# Exploring a nanobody's interface with a glycerophosphodiester phosphodiesterase

The target is glycerophosphodiester phosphodiesterase from a Chloroflexota bacterium.

Target sequence: MVSFYHPAIRKLREMEPRLQLGILEGARPLDPARMLREAGADVFSPHWGAMDRALVELVHSAGGAVGTWTVDDDTAVAWCKYCKPDSVFTNRPVEVGQALRS

Starting nanobody, numbered sequentially: QVKLEESGGGLVQAGGSLRLSCAASGSTDSINAMGWFRQAPGKEREFVADIRLDSGRTYYADSVKGRFTIYRDNYKNTVYLQMNSLKPEDTAVYYCNALSFSEAIRYWGQGTQVTVSS

Predicted starting complex, target first:
Amino acid sequence: MVSFYHPAIRKLREMEPRLQLGILEGARPLDPARMLREAGADVFSPHWGAMDRALVELVHSAGGAVGTWTVDDDTAVAWCKYCKPDSVFTNRPVEVGQALRS
Amino acid sequence: QVKLEESGGGLVQAGGSLRLSCAASGSTDSINAMGWFRQAPGKEREFVADIRLDSGRTYYADSVKGRFTIYRDNYKNTVYLQMNSLKPEDTAVYYCNALSFSEAIRYWGQGTQVTVSS
């Protein structure tokens, strides 16, 4: 379950302690680890253009995972190979999956 | 459908060491990461360390870097937390957890108490 409306994720966490929850974000926050913790979320899901390697390491150091979106072209794939998120959201799963493994 | 069993908690003097273990059983092939959170009385549960089971990459909270080491056995079913140079601030219930992307669940153990006396 993911949302841009982080208060909904926090409310859902209070109801569902075991559910994997994610927060979507289009901008690069100053403190992604704090945002993740305050929402009670497991996954930080930035737009790939707002993702950098430091963001991924900060989320991992907070016990979270990174799922980035929307990874559909060669530039986004190359950036994911550098930043090493845990998962990608894509409209082209076969092509992007092959490109990420190469 | 994953069960996590922790062991190794106890009472130790400041500066001492403990090793925590967490054994996973059940549908363990779906697990992507295993690790530890901790919760002291009156505080929120906080991340300690984890290991990514496919790559072996490890991550640590800043408060434990250089003192704690997480590692796994060769079969990926058990993770260990070696805790050195323990401080009274490390006193907490330590919860093993496992993150599964495919099942969309984070599994939790029952917790093991670690108490560091001054």
């Amino acid at each position: 379950m993911v949302s841009f409306y982080h208060p909904a994720i926090r409310k859902l966490r209070e109801m569902e302690p075991r559910l994997q929850l994610g927060i979507l974000e289009g901008a690069r926050p100053l403190d992604p680890a704090r945002m993740l913790r305050e929402a009670g979320a497991d996954v930080f899901s930035p737009h790939w253009g707002a993702m950098d390697r430091a963001l991924v390491e900060l989320v991992h150091s907070a016990g979270g995972a990174v799922g980035t979106w929307t990874v559909d072209d060669d530039t986004a794939v190359a950036w994911c190979k550098y930043c090493k998120p845990d998962s990608v959201f894509t409209n082209r799963p076969v092509e992007v999956g092959q490109a990420l493994r190469s | 459908q994953v069960k996590l069993e922790e062991s190794g908690g106890g009472l130790v003097q400041a500066g001492g060491s403990l090793r925590l273990s967490c054994a996973a059983s059940g549908s363990t092939d779906s697990i992507n990461a295993m690790g530890w959170f901790r919760q002291a009385p009156g505080k929120e549960r906080e991340f300690v360390a984890d290991i990514r089971l496919d790559s072996g990459r490890t991550y640590y909270a800043d408060s434990v870097k250089g003192r704690f080491t997480i590692y796994r056995d060769n079969y990926k079913n058990t993770v260990y937390l070696q805790m050195n140079s323990l401080k009274p601030e490390d006193t907490a219930v330590y919860y093993c957890n496992a993150l599964s992307f495919s099942e969309a669940i984070r599994y939790w153990g029952q917790g093991t108490q670690v108490t560091v006396s001054s």

All structures and binding effects here are model predictions, and experiments might show otherwise.

## Round 1

Q: The nanobody's I105, in CDR3, rests against target loop residue R18. Which way does I105W push predicted binding?

A: Upward, so this variant becomes the parent sequence, which later rounds build on until another improves on it. W105 reaches target E16, R18 and L19, probably because its broad ring covers more of the loop. Hydrogen bonds also appear from binder R52 to target H60 and from the binder's E103 backbone to target Q20.

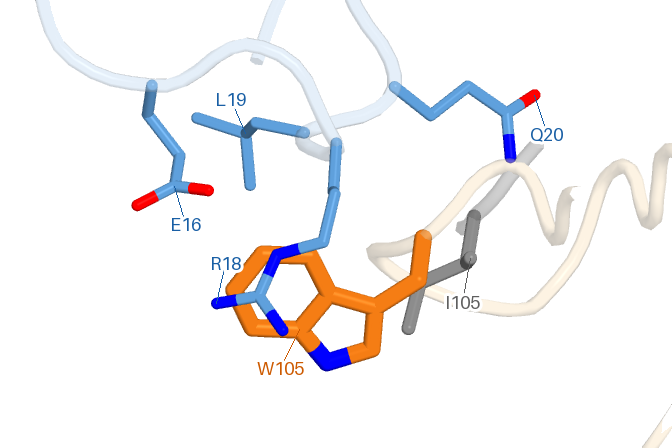
I105W, with the old side chain gray, the new one orange, and target E16, R18, L19 and Q20 blue. Here and below, any dashes link polar atoms that lie close in one sampled model; the text goes by what most predictions agree on, which may be fewer bonds.

## Round 2

Q: Binder D50, in CDR2, has no steady target contact. Does D50M make the modelled association less stable?

A: Yes, and D50 stays. Methionine lies against target H60 and G63, but binder R52 loses its hydrogen bond to the target's G64 backbone, which may outweigh the added packing.

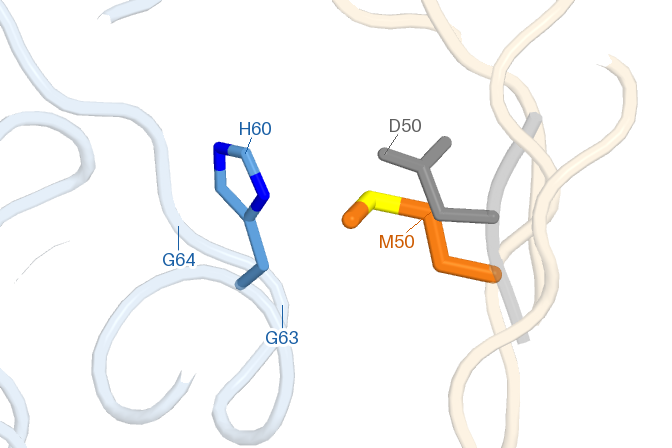
D50M beside target H60, G63 and G64.

## Round 3

Q: The backbone of binder E103, in CDR3, hydrogen-bonds to target Q20. Is E103L predicted to be better, worse or a tie?

A: Worse, so it is dropped. Leucine makes no lasting contact. Since the lost bond came from the backbone, the side chain may act indirectly through loop shape.

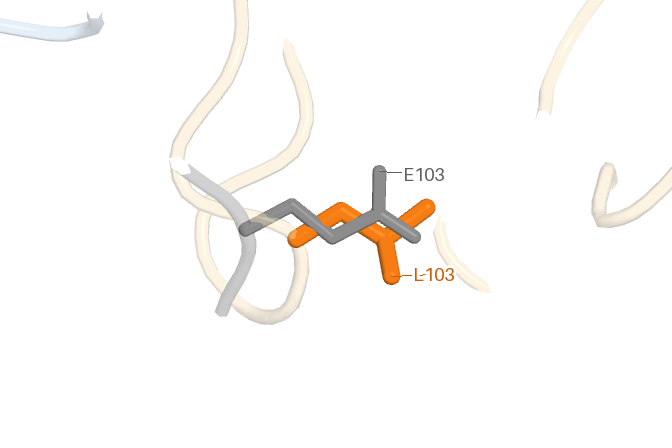
E103L, with no target residue near enough to draw.

## Round 4

Q: Binder R106, in CDR3, forms a salt bridge with target D42 and hydrogen-bonds to the backbones of target R18 and G63. What does R106F mean for binding?

A: Greatly reduced predicted binding, with no reliable placement on the target. Phenylalanine has neither arginine's charge nor its side-chain hydrogen-bond donors, which likely explains the loss.

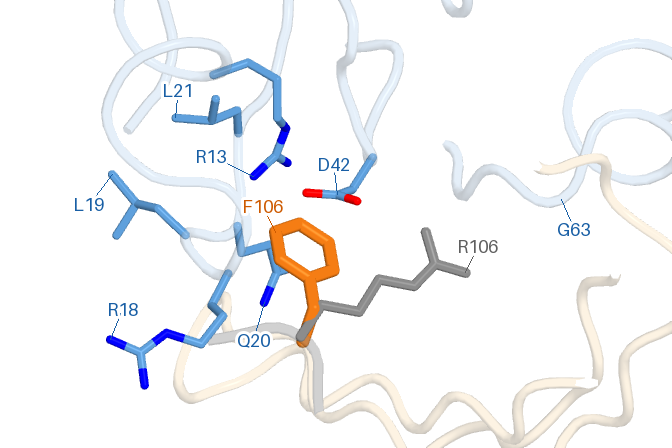
R106F overlaid on the parent's pose, near target R18, D42 and G63.

## Round 5

Q: In CDR3, the S100 and A104 backbones bond to target Q20, while binder W105 covers target E16, R18 and L19. Where do S100Y, A104F and W105Q together move computed binding?

A: Sharply downward, leaving the pose uncertain. Two added rings may crowd the loop as tryptophan's packing disappears, but no single substitution can be blamed.

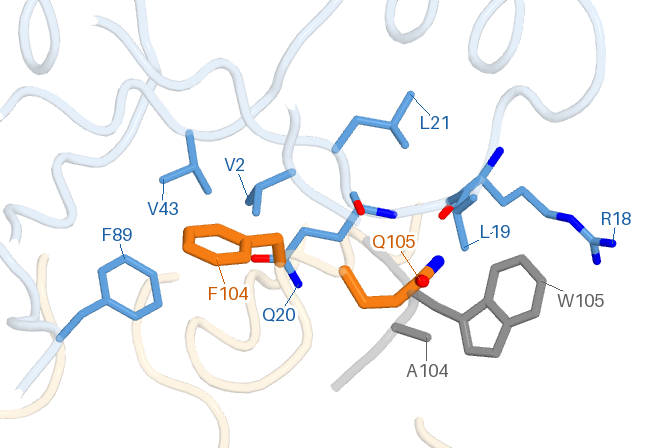
A104F and W105Q on the parent's pose, near target R18, L19 and Q20.

## Round 6

Q: Binder F101, in CDR3, sits against target strand residue A65 and loop residue D86. Does F101T destabilise the association?

A: No, predicted stability is about the same, and the parent sequence keeps F101. Threonine only grazes target Q20, A65, D86 and S87, and binder L99 leaves target Q20. New contacts from binder Y59 to target E57 and S61 may compensate.

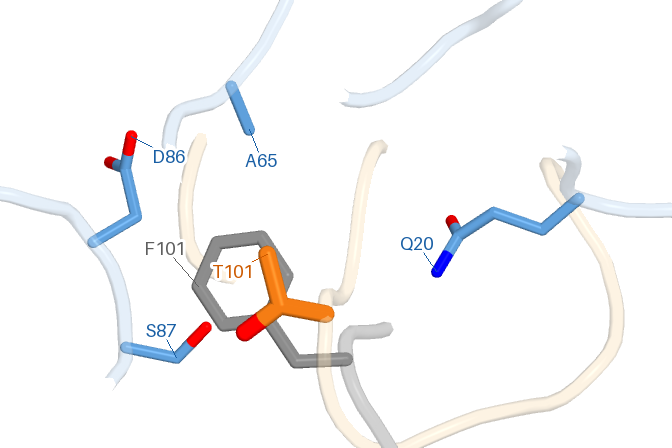
F101T beside target Q20, A65, D86 and S87.

## Round 7

Q: Binder Y59, in CDR2, touches and hydrogen-bonds to target H60. Binder S100 bonds to target Q20, and R106 to target R18, D42 and G63. How does the combination Y59L, S100Y and R106T rate?

A: Far worse in the prediction, with no convincing complex. Losing arginine's salt bridge is one plausible cause among several.

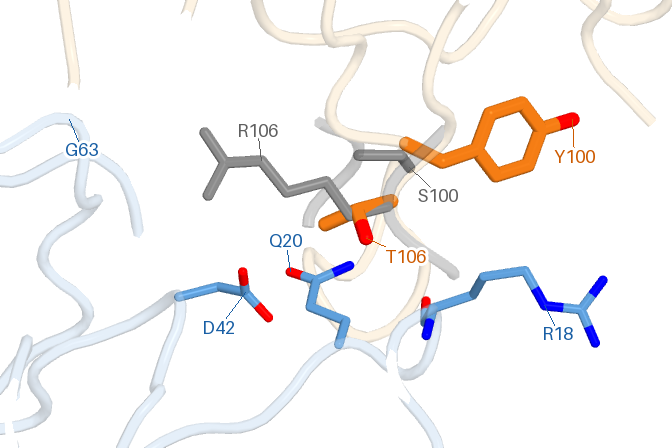
R106T and S100Y on the parent's pose, near target R18, Q20, D42 and G63.

## Round 8

Q: Binder R52, in CDR2, pairs with target D86 and hydrogen-bonds to target H60 and the G64 backbone. What follows from R52D?

A: Much weaker expected binding, and no dependable pose. The charge reversal probably replaces attraction to target D86 with repulsion.

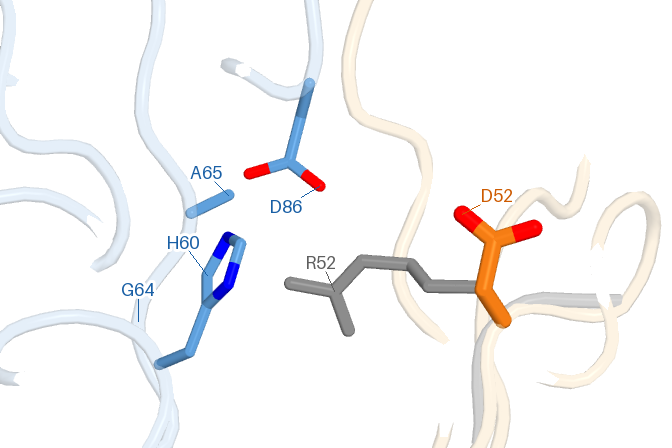
R52D on the parent's pose, near target H60, G64 and D86.

## Round 9

Q: Binder F101 contacts target A65 and D86, E103 bonds to target Q20, and R106 holds target R18, D42 and G63. In which direction do F101I, E103D and R106K push predicted binding?

A: Steeply downward, with the placement unresolved. Charges are preserved, so side-chain shape and reach appear to matter, though the individual effects cannot be separated.

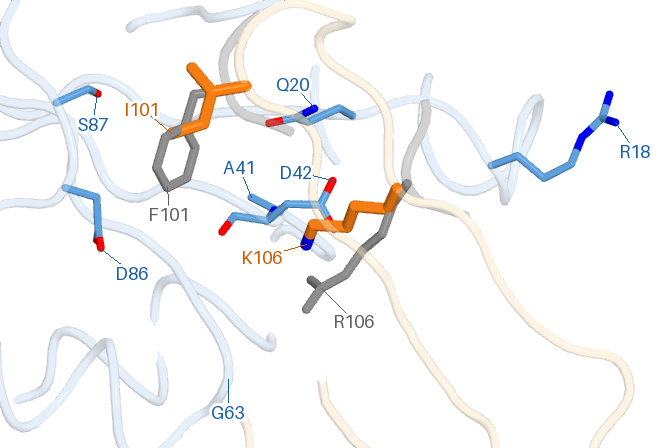
R106K and F101I on the parent's pose, near target D42, G63 and D86.

## Round 10

Q: In CDR3, L99 leans on target Q20, the E103 backbone bonds to that same residue, and W105 covers target E16, R18 and L19. Do L99F, E103L and W105I loosen the association?

A: No, the modelled association becomes more stable, and all three enter the parent sequence. F99 packs against target D42, G64 and A65, L103 has no steady contact, and the I105 backbone bonds to target Q20.

Binder E44 gains a salt bridge to target R10, and binder Y59 adds contacts with target E57 and S61. Binder S100 loses its bond to target Q20, while A104 still bonds to that residue, though no longer backbone to backbone. The new ring may encourage this rearrangement, but it is never tested alone.

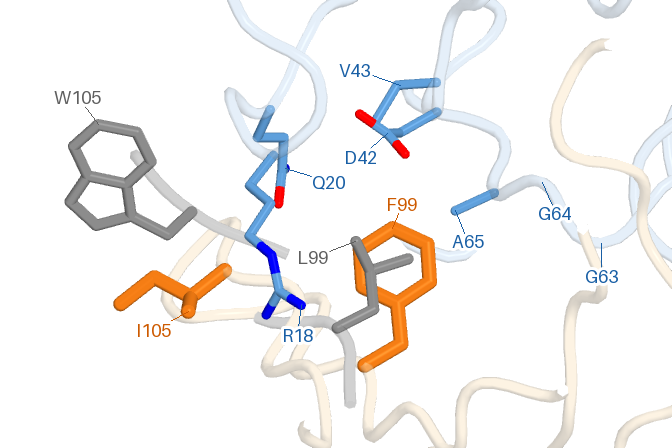
L99F and W105I beside target R18, Q20, D42, G64 and A65.

## Round 11

Q: The binder's A104 backbone hydrogen-bonds to target Q20. Is A104D better, worse or level?

A: Far worse by prediction, with no trustworthy pose. Aspartate may be too large or too costly to shield from water here.

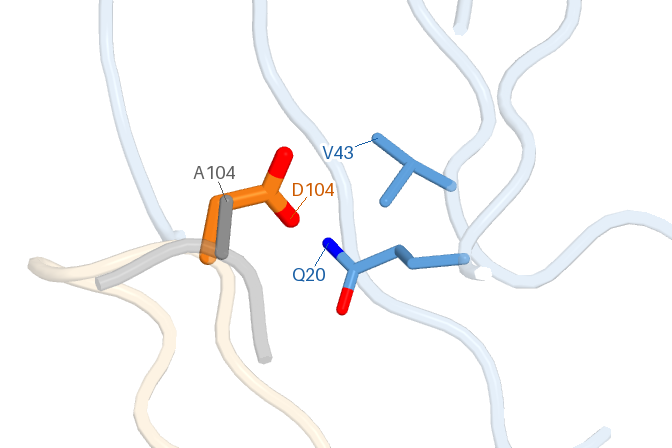
A104D on the parent's pose, near target Q20 and V43.

## Round 12

Q: Binder R52 engages target H60 and D86, F99 meets target D42, G64 and A65, and A104 bonds to target Q20. What is the consequence of R52D, F99V and A104P?

A: Greatly reduced computed binding, without a clear pose. R52D was damaging alone and may suffice, though valine also offers less surface and proline lacks a backbone hydrogen-bond donor.

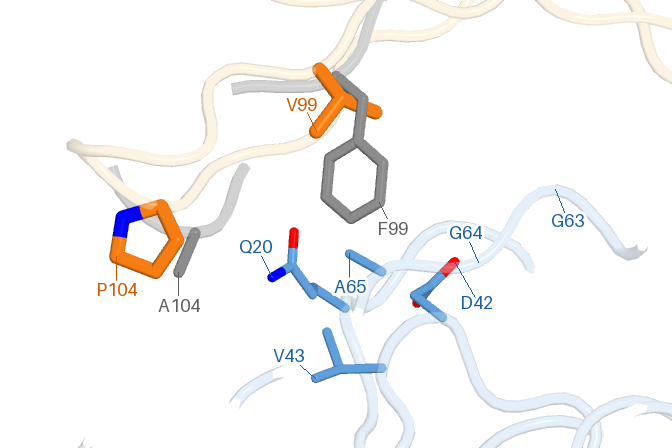
F99V and A104P on the parent's pose, near target Q20, D42 and A65.

## Round 13

Q: Binder R52 and R106 form salt bridges with target D86 and D42 respectively, while binder S100 now lacks steady contact. Which way do R52D, S100A and R106F send predicted binding?

A: Far downward, and no settled complex emerges. Removing both salt bridges is the likely reason, consistent with rounds 4 and 8.

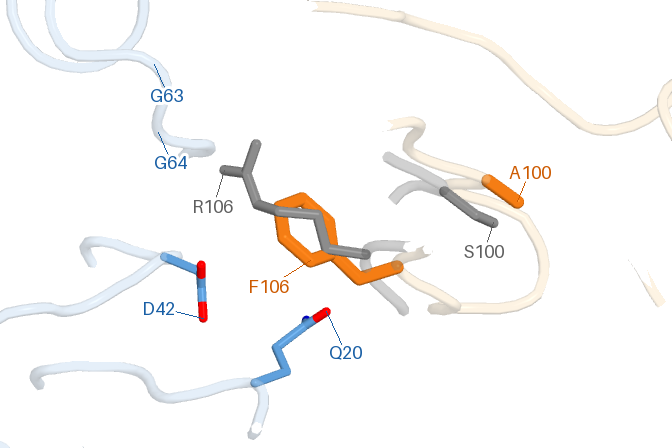
R106F and S100A on the parent's pose, near target Q20, D42 and G63.

## Round 14

Q: Binder F101 still rests on target A65 and D86. Does F101D make the association less stable?

A: Yes, much less stable in the model, with the pose in doubt. A negative charge may be repelled by target D86, a problem neutral threonine avoids.

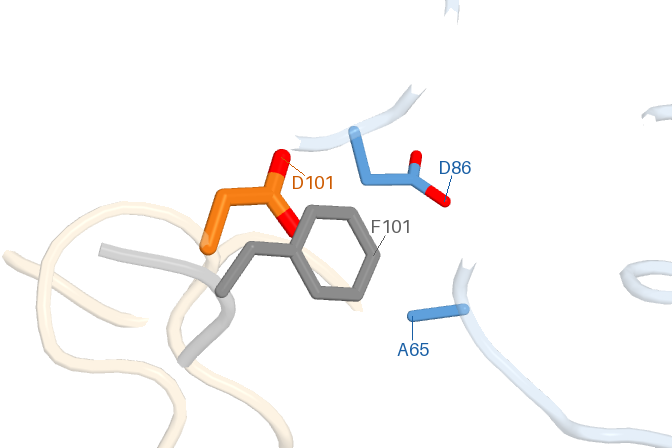
F101D on the parent's pose, near target A65 and D86.

## Round 15

Q: Binder Y59 contacts target E57, H60 and S61, A104 bonds to target Q20, and R106 holds target Q20, D42 and G63. Do Y59F, A104L and R106Y win, lose or tie?

A: They lose heavily in predicted binding and yield no reliable pose. Arginine's removal may dominate, although the missing tyrosine hydroxyl and bulkier leucine could contribute.

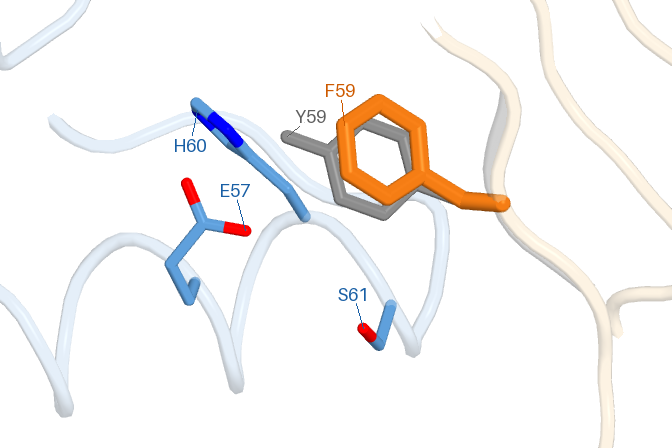
Y59F on the parent's pose, near target E57, H60 and S61.

## Round 16

Q: Binder D50 now just brushes target G63. What does D50M do to binding in this background?

A: It enhances predicted binding and joins the parent sequence. Methionine packs against target H60 and G63, as in round 2. This time binder R52 has no bond to target G64 to lose, so the packing may come at less cost.

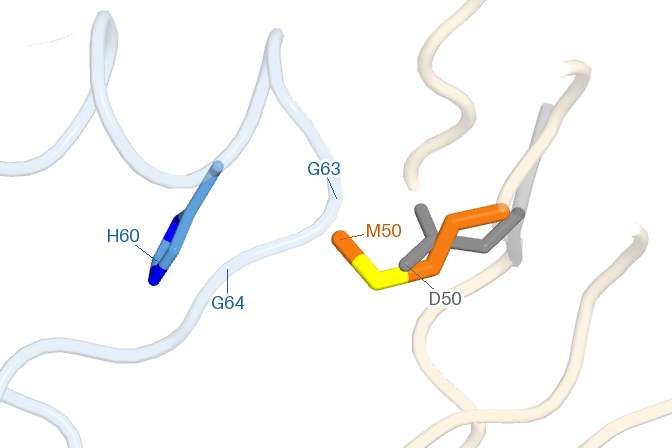
D50M beside target H60, G63 and G64.

## Round 17

Q: Binder Y59 lies along target helix residues E57, H60 and S61, hydrogen-bonding to the first two. Where does Y59N push computed binding?

A: Sharply downward. Asparagine keeps only the packing on target H60, probably being too short to span this patch. Framework E44 and R45 also lose their contacts with target R10, R13 and P17, although the binder's I105 backbone gains a bond to target Q20.

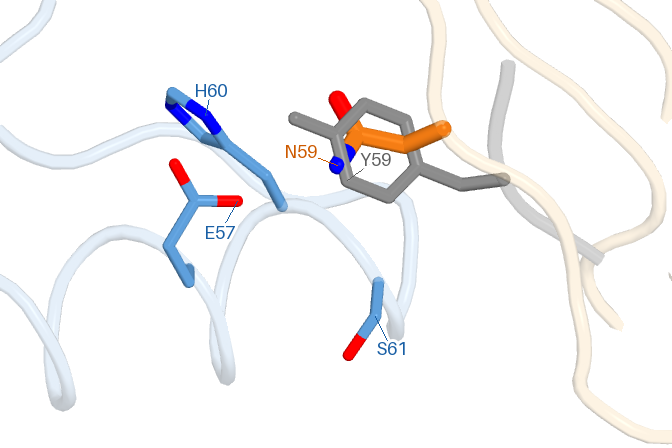
Y59N beside target E57, H60 and S61.

## Round 18

Q: Binder Y59 lines that helix, F99 touches target D42 and A65, and R106 holds target Q20, D42 and G63. Do Y59N, F99R and R106K weaken the association?

A: Yes, predicted stability falls greatly, and the placement is uncertain. Y59N alone could account for this, so the other substitutions are hard to judge.

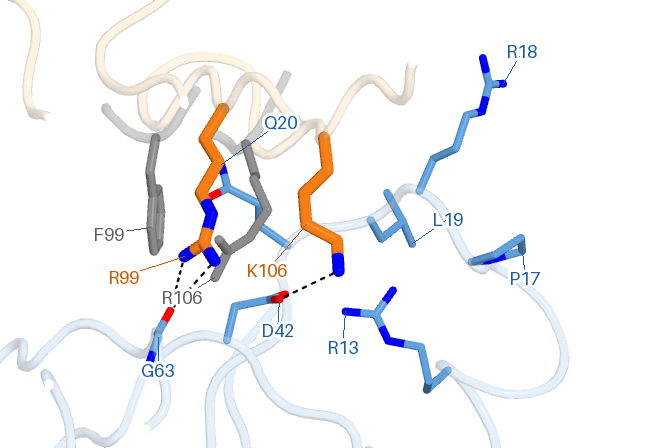
R106K and F99R near target R18, Q20, D42 and G63.

## Round 19

Q: The ring of binder F101 meets target A65 and D86. Is F101L better, worse or a tie?

A: Far worse in the prediction, so F101 stays. Leucine touches the same residues, and the binder's I105 backbone gains a bond to target Q20. However, binder R52 loses its bond to target H60, and binder F99 leaves target D42. Those losses may contribute, but contacts do not fully explain why leucine fares so poorly when threonine was tolerated in an earlier parent.

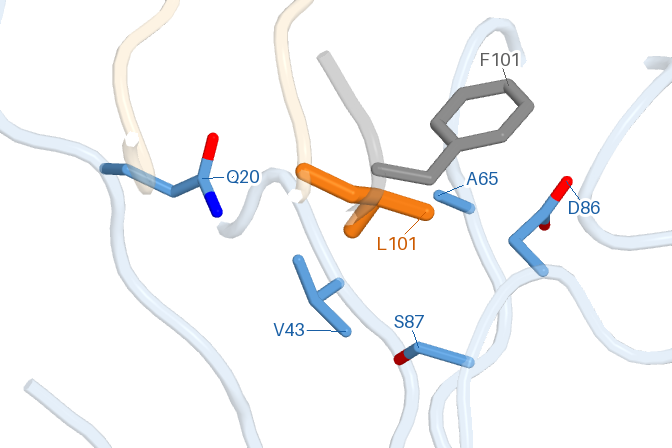
F101L beside target Q20, A65 and D86.

## The resulting design

The best design comes from round 16. It carries D50M, L99F and E103L and is predicted to bind far better than the start, with moderate confidence in its modelled interface.

Final sequence: QVKLEESGGGLVQAGGSLRLSCAASGSTDSINAMGWFRQAPGKEREFVAMIRLDSGRTYYADSVKGRFTIYRDNYKNTVYLQMNSLKPEDTAVYYCNAFSFSLAIRYWGQGTQVTVSS

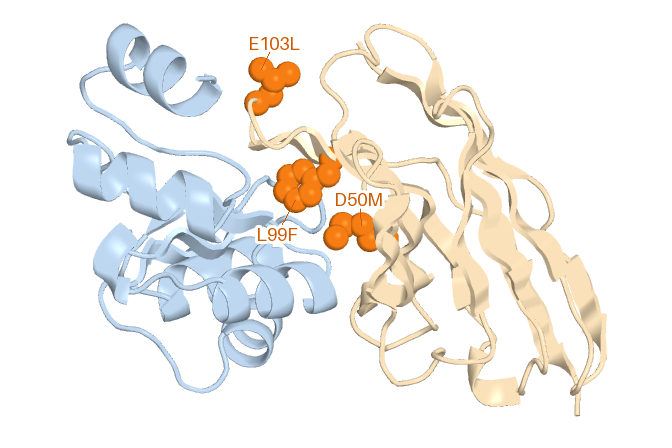
The final complex, with the target pale blue, the binder pale orange, and side chains that differ from the start as orange spheres.

## What does this target want from a binder?

The predictions favor arginines at binder positions 52 and 106, paired with target D86 and D42, and a tyrosine at 59 that both packs and hydrogen-bonds along the helix bearing target E57 and H60. They also favor phenylalanines at binder positions 99 and 101 around target A65, although F99 arrived with other substitutions and T101 once tied. Methionine at 50 helps only in the later background.

Binder R57 adds a salt bridge to target E57. The framework contributes too, with E44 pairing with target R10, F47 covering target S61 to G63, and W108 and G109 meeting target R18.

The predictions argue against aspartate at binder positions 52, 101 or 104, asparagine at 59, leucine at 101, and replacing R106.